# Designing a nanobody against a Tox-REase-9 domain-containing protein

The surface this nanobody covers combines an exposed tryptophan with the end of a helix bearing glutamates and a methionine. It belongs to a Tox-REase-9 domain-containing protein from Actinomycetes, and the sequence may represent just one domain.

Target: MSYKNALGAGCDFEVTLPSGLRPDAVDWKNRVVRELKSDAKSSQATGRRQLKQYVAELEEMTGQSWTGHLDTYKRFG

Starting nanobody: QVQLQESGGGLVQAGGSLRLSCAASGHTSRVSYIGWFRQAPGKEREFVGAILWAGPITSYADSVKDRFTISRDNAKNTVYLEMNNLKPEDTAVYYCAALSGPSRGHERPSAYNYWGQGTQVTVSS

Structure prediction before any mutation:
């Protein structure tokens, strides 16, 4: 089951922020921005740094609070 | 490098409705907001409302809240201003504008990088 199917119709997967950053999913209604990474520690650290950037830009643009949510998948498939 | 073209202006009776269009072309991926502004004779250009380019978030000036609605057609790169219950005080040249880059300040004309030529809206009493 793909990431898009797992999150359902409530997320926008085609967002490019004005800075050029591309979050994996944006939930506009609940103000959640999501990033998908493997469960490797380095990948998760990268994802958290990316989410911090996404949240900052979205808060700047909208004037509202946003939440970053890291989604992970197992590397063994 | 964003070009904007307004259309849909005209003469309408008080209480009537009008829909303006703002067609955007060029490098729109960096646009954060499309804003609508208006300028009546002898007055400063004032904020009407704006829509986030990447999503569905809108904001409006208090004077037009509940009467005006902004929407976007992603397939056409076009933003609409639907104006209902028009009043003579709404008479002005209406401009659409694009704010490029991340910014709060979408209510200020000075924040906007690209502007259309304007379309006249005249509301007769």

Numbering runs sequentially along each chain, without an antibody scheme. All structures and outcomes here are model predictions, plausible but untested by experiment.

At the start, binder S32 and Y33 in CDR1 rest against target M61, and Y33 hydrogen bonds to its backbone. In CDR2, L52, A54, P56 and I57 surround target W28, with L52 also reaching M61 and I57 reaching T62. In CDR3, P102 meets target E57 and R104 meets E60.

All mutations are in the binder. Each mutant is built from and compared with the reference, meaning the best design so far.

## 1. R30G and A54V

R30G in CDR1 with A54V in CDR2 gives a predicted gain. R30 only grazes target P18 and S19, and glycine keeps a faint contact with P18. A54 touches target W28, while valine reaches both W28 and V15. Its extra methyl groups suit this hydrophobic patch, although the gain cannot be assigned to either mutation alone. Both enter the reference.

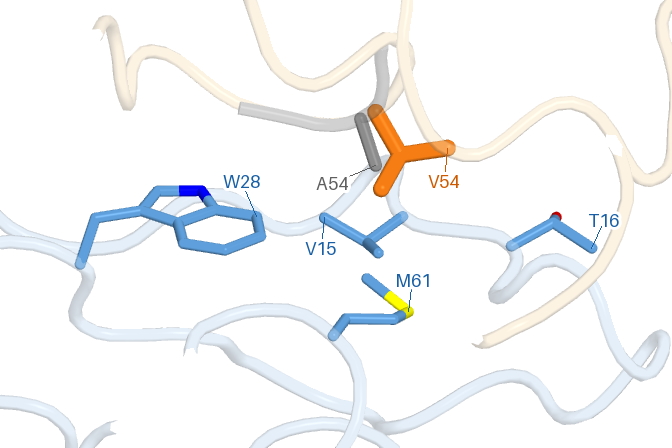
A54V near target V15, T16, W28 and M61, with the old side chain in gray, the new one in orange and target residues in blue. Each close-up shows one of several predicted models, with close polar atoms joined by dashes; the discussion ignores those that don't recur across predictions.

## 2. P56I and R104D

Combining P56I in CDR2 with R104D in CDR3 is predicted to be strongly deleterious. In the reference, P56 lies against target W28 and R104 against E60 and G63, but the mutant has no reliable binding pose. Aspartate could be repelled by E60, and losing proline could loosen CDR2. Either might be responsible, and neither is kept.

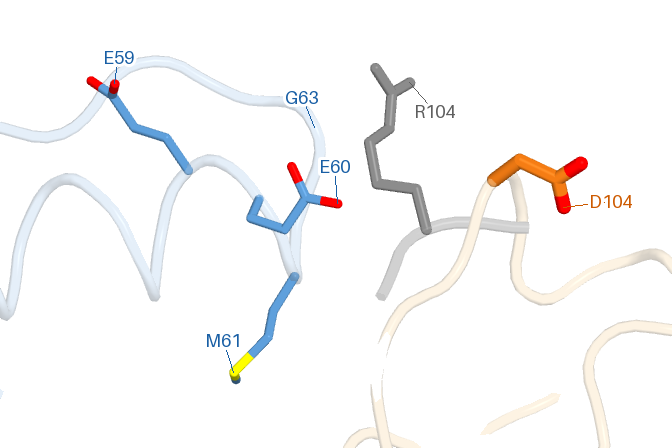
R104D near target E59, E60, M61 and G63, with the mutant laid onto the reference pose.

## 3. S32V and G101I

With S32V in CDR1 and G101I in CDR3, predicted binding is essentially unchanged. Valine retains serine's contact with target M61 and adds P18, whereas isoleucine loses glycine's slight touch on P18. Binder P102 and R104 also lose their packing against E57 and E60. A CDR1 gain may be offsetting a CDR3 loss, and the reference stays.

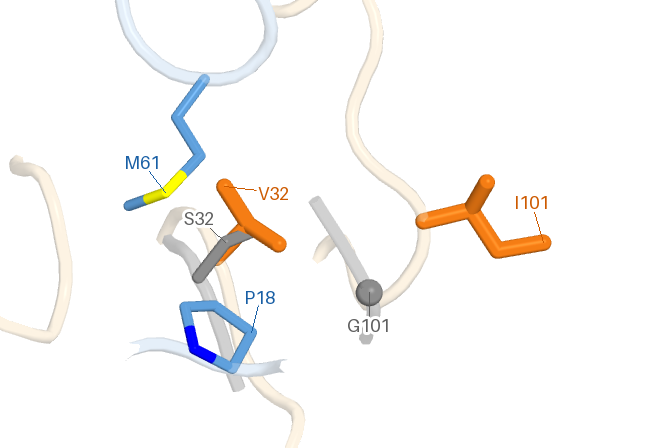
S32V and G101I with target P18 and M61.

## 4. S103K and N113D

The CDR3 pair S103K and N113D comes out far ahead in the prediction. Position 103 only brushes target E60 and M61 before and after, position 113 has no stable target contact in either form, and binder R104 loses its contact with G63. These contacts do not explain the gain. Lysine might be drawn to the acidic helix at a distance, but that is conjecture. Both mutations are carried forward.

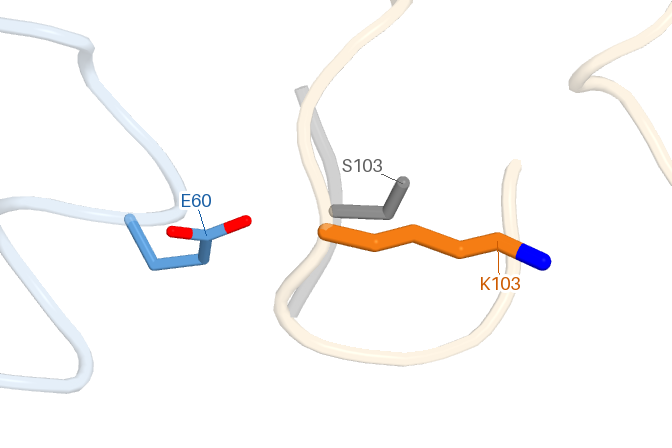
S103K beside target E60.

## 5. G105L and H106D

G105L and H106D, both in CDR3, are together superior by the score. Leucine lightly touches target M61, where glycine has no lasting contact, and position 106 stays off the target. Nearby, binder R104 trades packing against E60 for a hydrogen bond to its backbone. The pair may help indirectly by adjusting the loop, and this mutant becomes the reference.

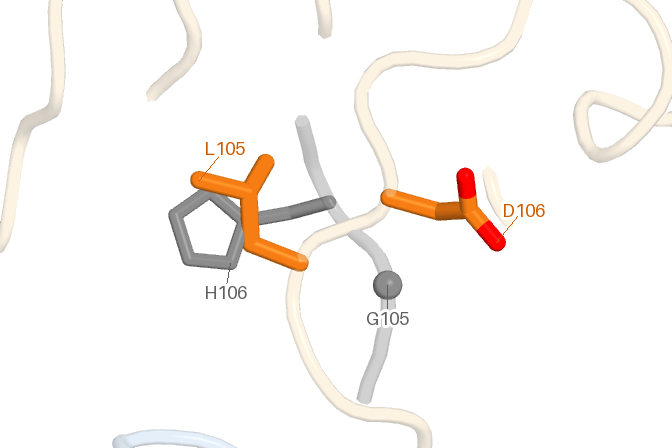
G105L and H106D, with no target residue close enough to be drawn.

## 6. Y33D and G55A

A large predicted loss follows Y33D in CDR1 plus G55A in CDR2. The model no longer places the binder with confidence. Y33 normally packs against target M61 and hydrogen bonds to its backbone, two jobs that a short, charged aspartate is poorly suited to. G55 only skims W28, but an added methyl could disturb its loop, so the cause is ambiguous. The pair is dropped.

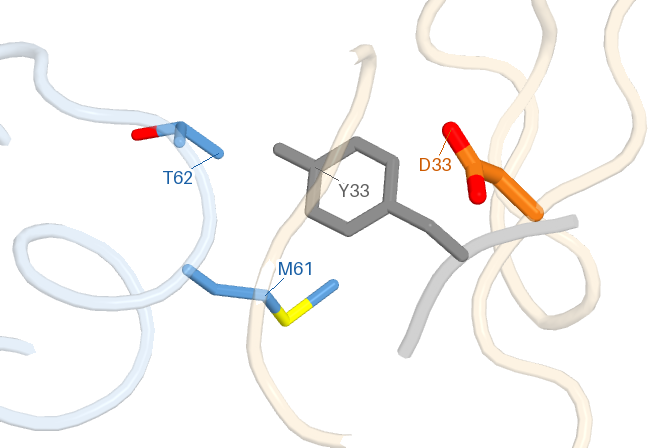
Y33D with target M61 and T62.

## 7. G30R and E107R

G30R in CDR1 and E107R in CDR3 are predicted to be neutral together. The restored arginine at 30 grazes target P18 just as glycine does, and position 107 makes no steady contact with either charge. Adding positive charge at these peripheral sites brings no evident benefit, so the reference stands.

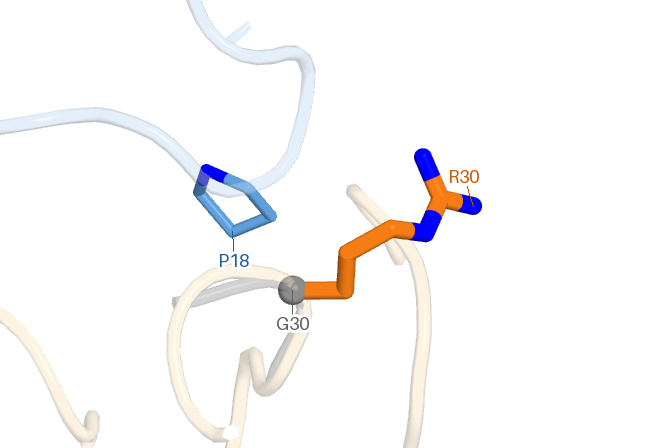
G30R beside target P18.

## 8. G30S and L105M

Predicted binding holds level with G30S in CDR1 and L105M in CDR3. Serine keeps the marginal contact with target P18, and methionine, like leucine, just reaches M61. Both are modest substitutions at the rim, where side chains probably have room to vary. Neither is adopted.

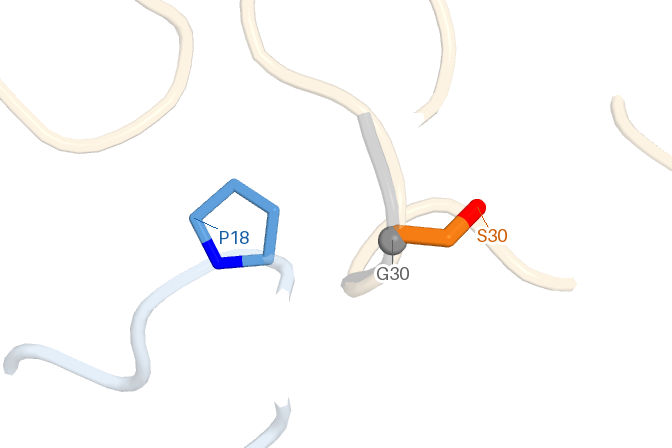
G30S beside target P18.

## 9. P102M and R104Y

The CDR3 mutant carrying P102M and R104Y falls far behind in the prediction. P102 fits against target P18, E57 and M61, while methionine keeps only the first two. R104 in the reference forms both a backbone hydrogen bond and a salt bridge with target E60. Tyrosine bonds to E60 backbone to backbone and packs against T62 and G63, but cannot supply the charge.

Losing the salt bridge, the M61 contact or proline's rigidity could each matter. The reference is retained.

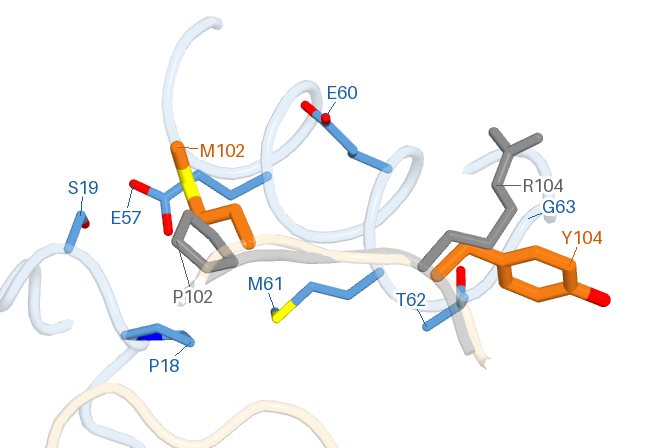
P102M and R104Y among target P18, E57, E60, M61, T62 and G63.

## 10. G30R and V54A

Reverting to the starting residues with G30R in CDR1 and V54A in CDR2 leaves predicted binding about the same. Position 30 still skims target P18, and alanine keeps W28 while giving up V15. The benefit seen in mutant 1 is therefore not apparent with the altered CDR3, which suggests that the V15 contact is dispensable here. The reference keeps G30 and V54.

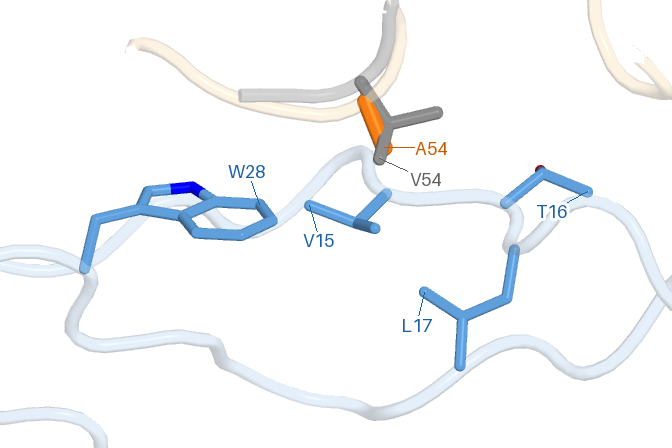
V54A with target V15, T16, L17 and W28.

## 11. S29N and I57V

S29N in CDR1 with I57V in CDR2 ties with the reference in the prediction. Serine brushes target T16, L17 and P18, and asparagine only the last two. Valine, one carbon shorter than isoleucine, holds W28 but loses T62. Binder R104 also exchanges its hydrogen bond to the E60 backbone for packing against M61. The interface seems to absorb these small shifts, and neither mutation is kept.

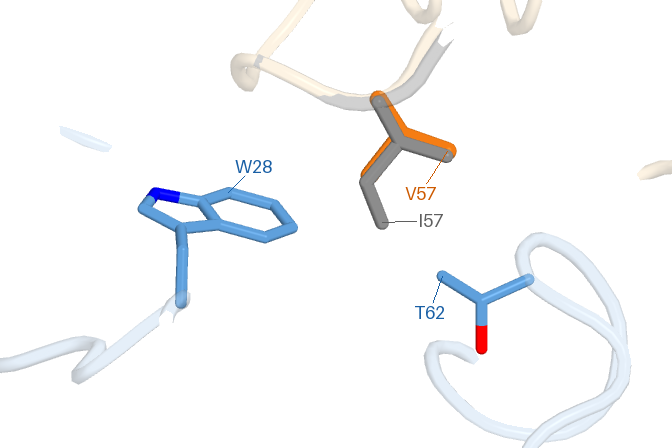
I57V with target W28 and T62.

## 12. V54A and I57P

Two CDR2 mutations, V54A and I57P, produce no appreciable predicted gain or loss. The contacts with target V15 and T62 disappear, yet both new residues still lie against W28. Compact nonpolar side chains appear sufficient at these positions while the tryptophan stays covered. The reference is unchanged.

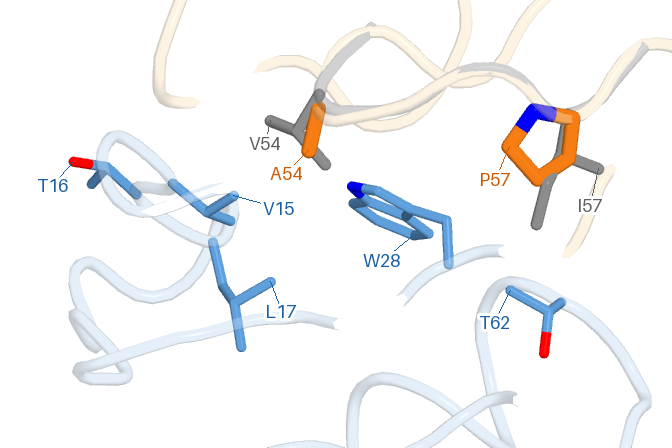
V54A and I57P with target V15, W28 and T62.

## 13. V31I and S110E

The prediction is neutral for V31I in CDR1 combined with S110E in CDR3. Isoleucine, like valine, has only a glancing contact with target P18, and position 110 remains without a steady partner. The added carbon and charge seem to find nothing to engage, and are not carried forward.

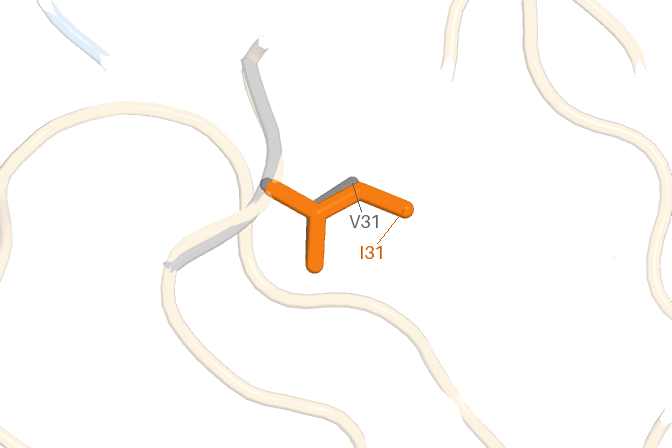
V31I, with no target residue near enough to be shown.

## 14. Y33V and G55R

Y33V in CDR1 together with G55R in CDR2 is far inferior by the score. No dependable pose remains. Valine is hydrophobic, but lacks the reach and hydroxyl that tyrosine offers target M61. Arginine also puts a long, charged side chain where glycine skirts W28. As in mutant 6, the two positions cannot be separated, and the pair is discarded.

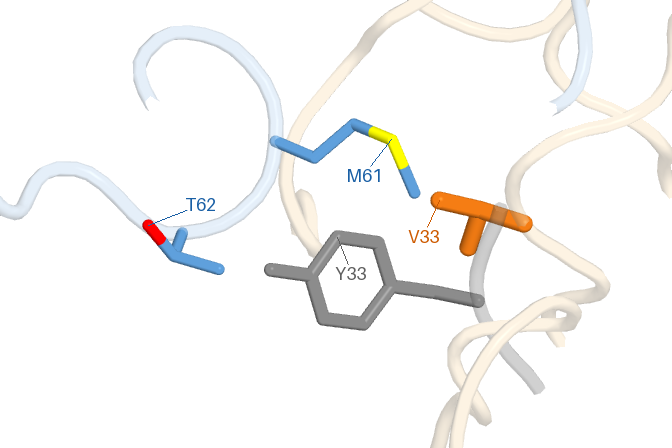
Y33V with target M61 and T62.

## 15. G55F and P56G

Predicted binding is sharply reduced by G55F and P56G in CDR2. Phenylalanine packs against target W28, which G55 only grazes, but G56 loses proline's contact there. Binder L52 and I57 also come off W28, and V54 off V15, while R104 gains packing against E60. One new aromatic contact apparently cannot replace the fit of the whole loop. The reference stays.

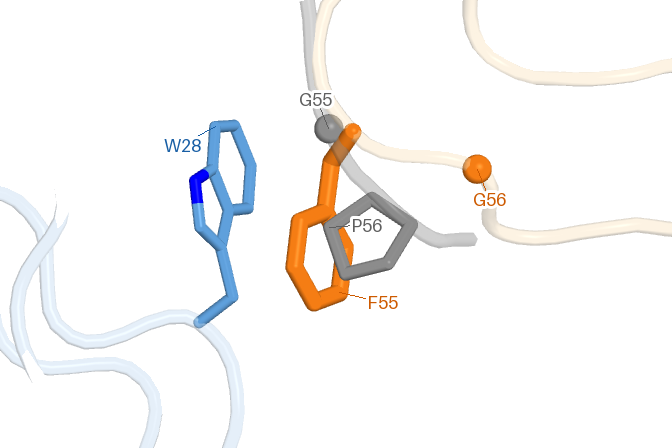
G55F and P56G beside target W28.

## 16. S29W and G55I

Pairing S29W in CDR1 with G55I in CDR2 brings a large predicted loss. Tryptophan replaces serine's light contacts with packing against target T16 and G20, and isoleucine settles on W28. Binder S32 and R104 gain packing against M61 and E60, respectively. However, L52 and P56 lose W28, and V54 loses V15. The resemblance to mutant 15 suggests that bulk at 55 displaces its neighbors. Neither mutation is retained.

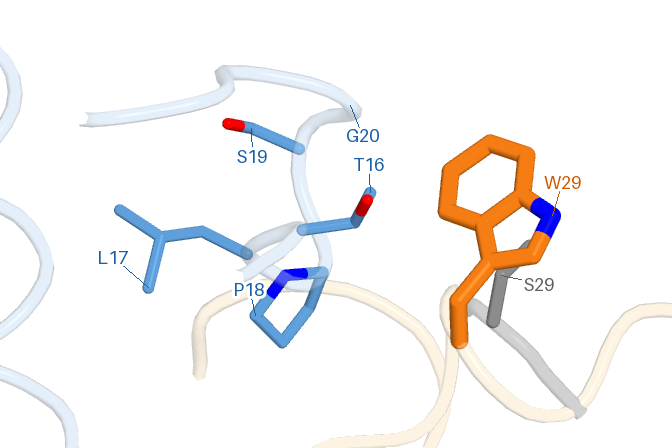
S29W along target T16, L17, P18, S19 and G20.

## 17. G55V and L105M

G55V in CDR2 plus L105M in CDR3 finishes far behind in the prediction. Valine packs against target W28, and again binder L52 and P56 lose W28 while V54 loses V15. S32 gains contact with M61, and M105 loses leucine's faint touch there.

Because L105M is tolerated in mutant 8, G55V is the likelier cause. Glycine may allow a close approach or a backbone turn that other residues hinder. The reference is kept.

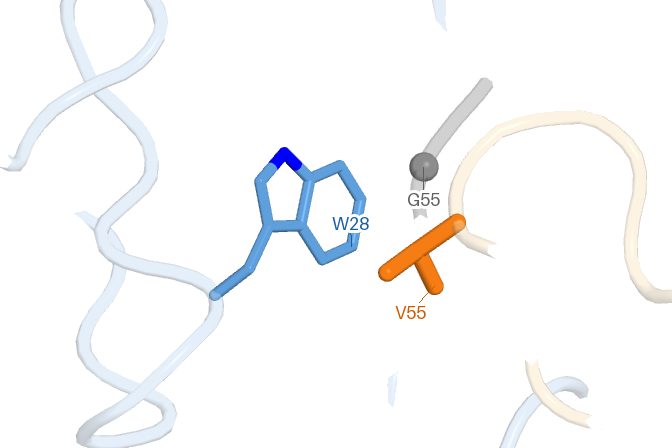
G55V beside target W28.

## 18. Y33I and P102Y

Y33I in CDR1 with P102Y in CDR3 is predicted to be highly deleterious. The model finds no convincing pose. Isoleucine cannot reproduce the side-chain hydrogen bonding of tyrosine, whose partner is the backbone of target M61. A bulky ring at 102 may also crowd the space that proline fills between P18, E57 and M61. Both mutations affect residues around M61, and neither is adopted.

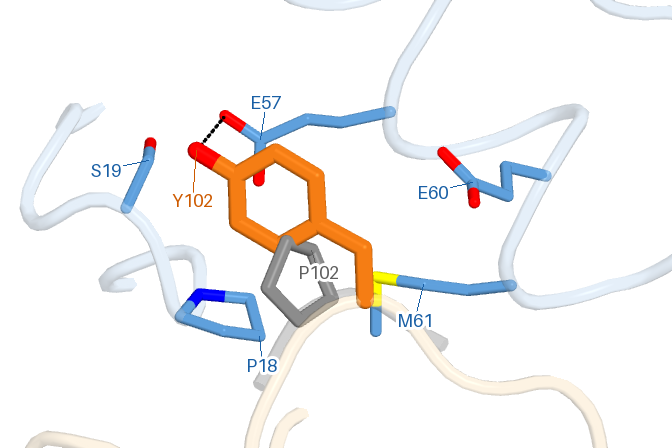
P102Y with target P18, S19, E57, E60 and M61.

## The final design and what the target favors

The best design is mutant 5, carrying R30G, A54V, S103K, G105L, H106D and N113D. It comes out far ahead of the start in the prediction, with a confidently modelled interface.

Final nanobody: QVQLQESGGGLVQAGGSLRLSCAASGHTSGVSYIGWFRQAPGKEREFVGAILWVGPITSYADSVKDRFTISRDNAKNTVYLEMNNLKPEDTAVYYCAALSGPKRLDERPSAYDYWGQGTQVTVSS

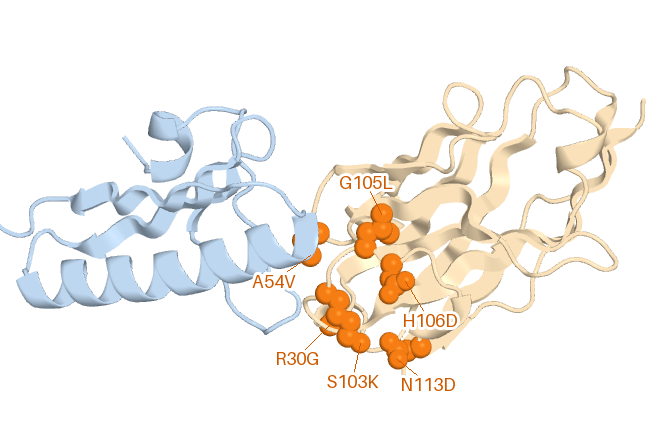
The final complex, with the target in pale blue, the binder in pale orange and side chains that differ from the start as orange spheres.

The predictions favor a nonpolar CDR2 surface around target W28, built from binder L52, V54, P56 and I57. Alanine at 54 and valine or proline at 57 are tolerated. Position 55 is best left as glycine, since every mutant replacing it shows a large predicted loss, even when the new side chain contacts W28.

At the helix, the model favors binder Y33 for packing and hydrogen bonding at target M61, a compact P102 between P18, E57 and M61, and a positively charged R104 opposite E60. Every mutant altering one of these, or P56, falls far behind, though always with a second mutation present. The CDR3 pairs K103/D113 and L105/D106 are favored despite little direct contact, while the substitutions tried at 29 to 32, 107 and 110 bring no predicted gain.

The predictions argue against a side chain at 55, an aliphatic or acidic residue at 33, loss of proline at 56 or 102, and loss of the positive charge at 104.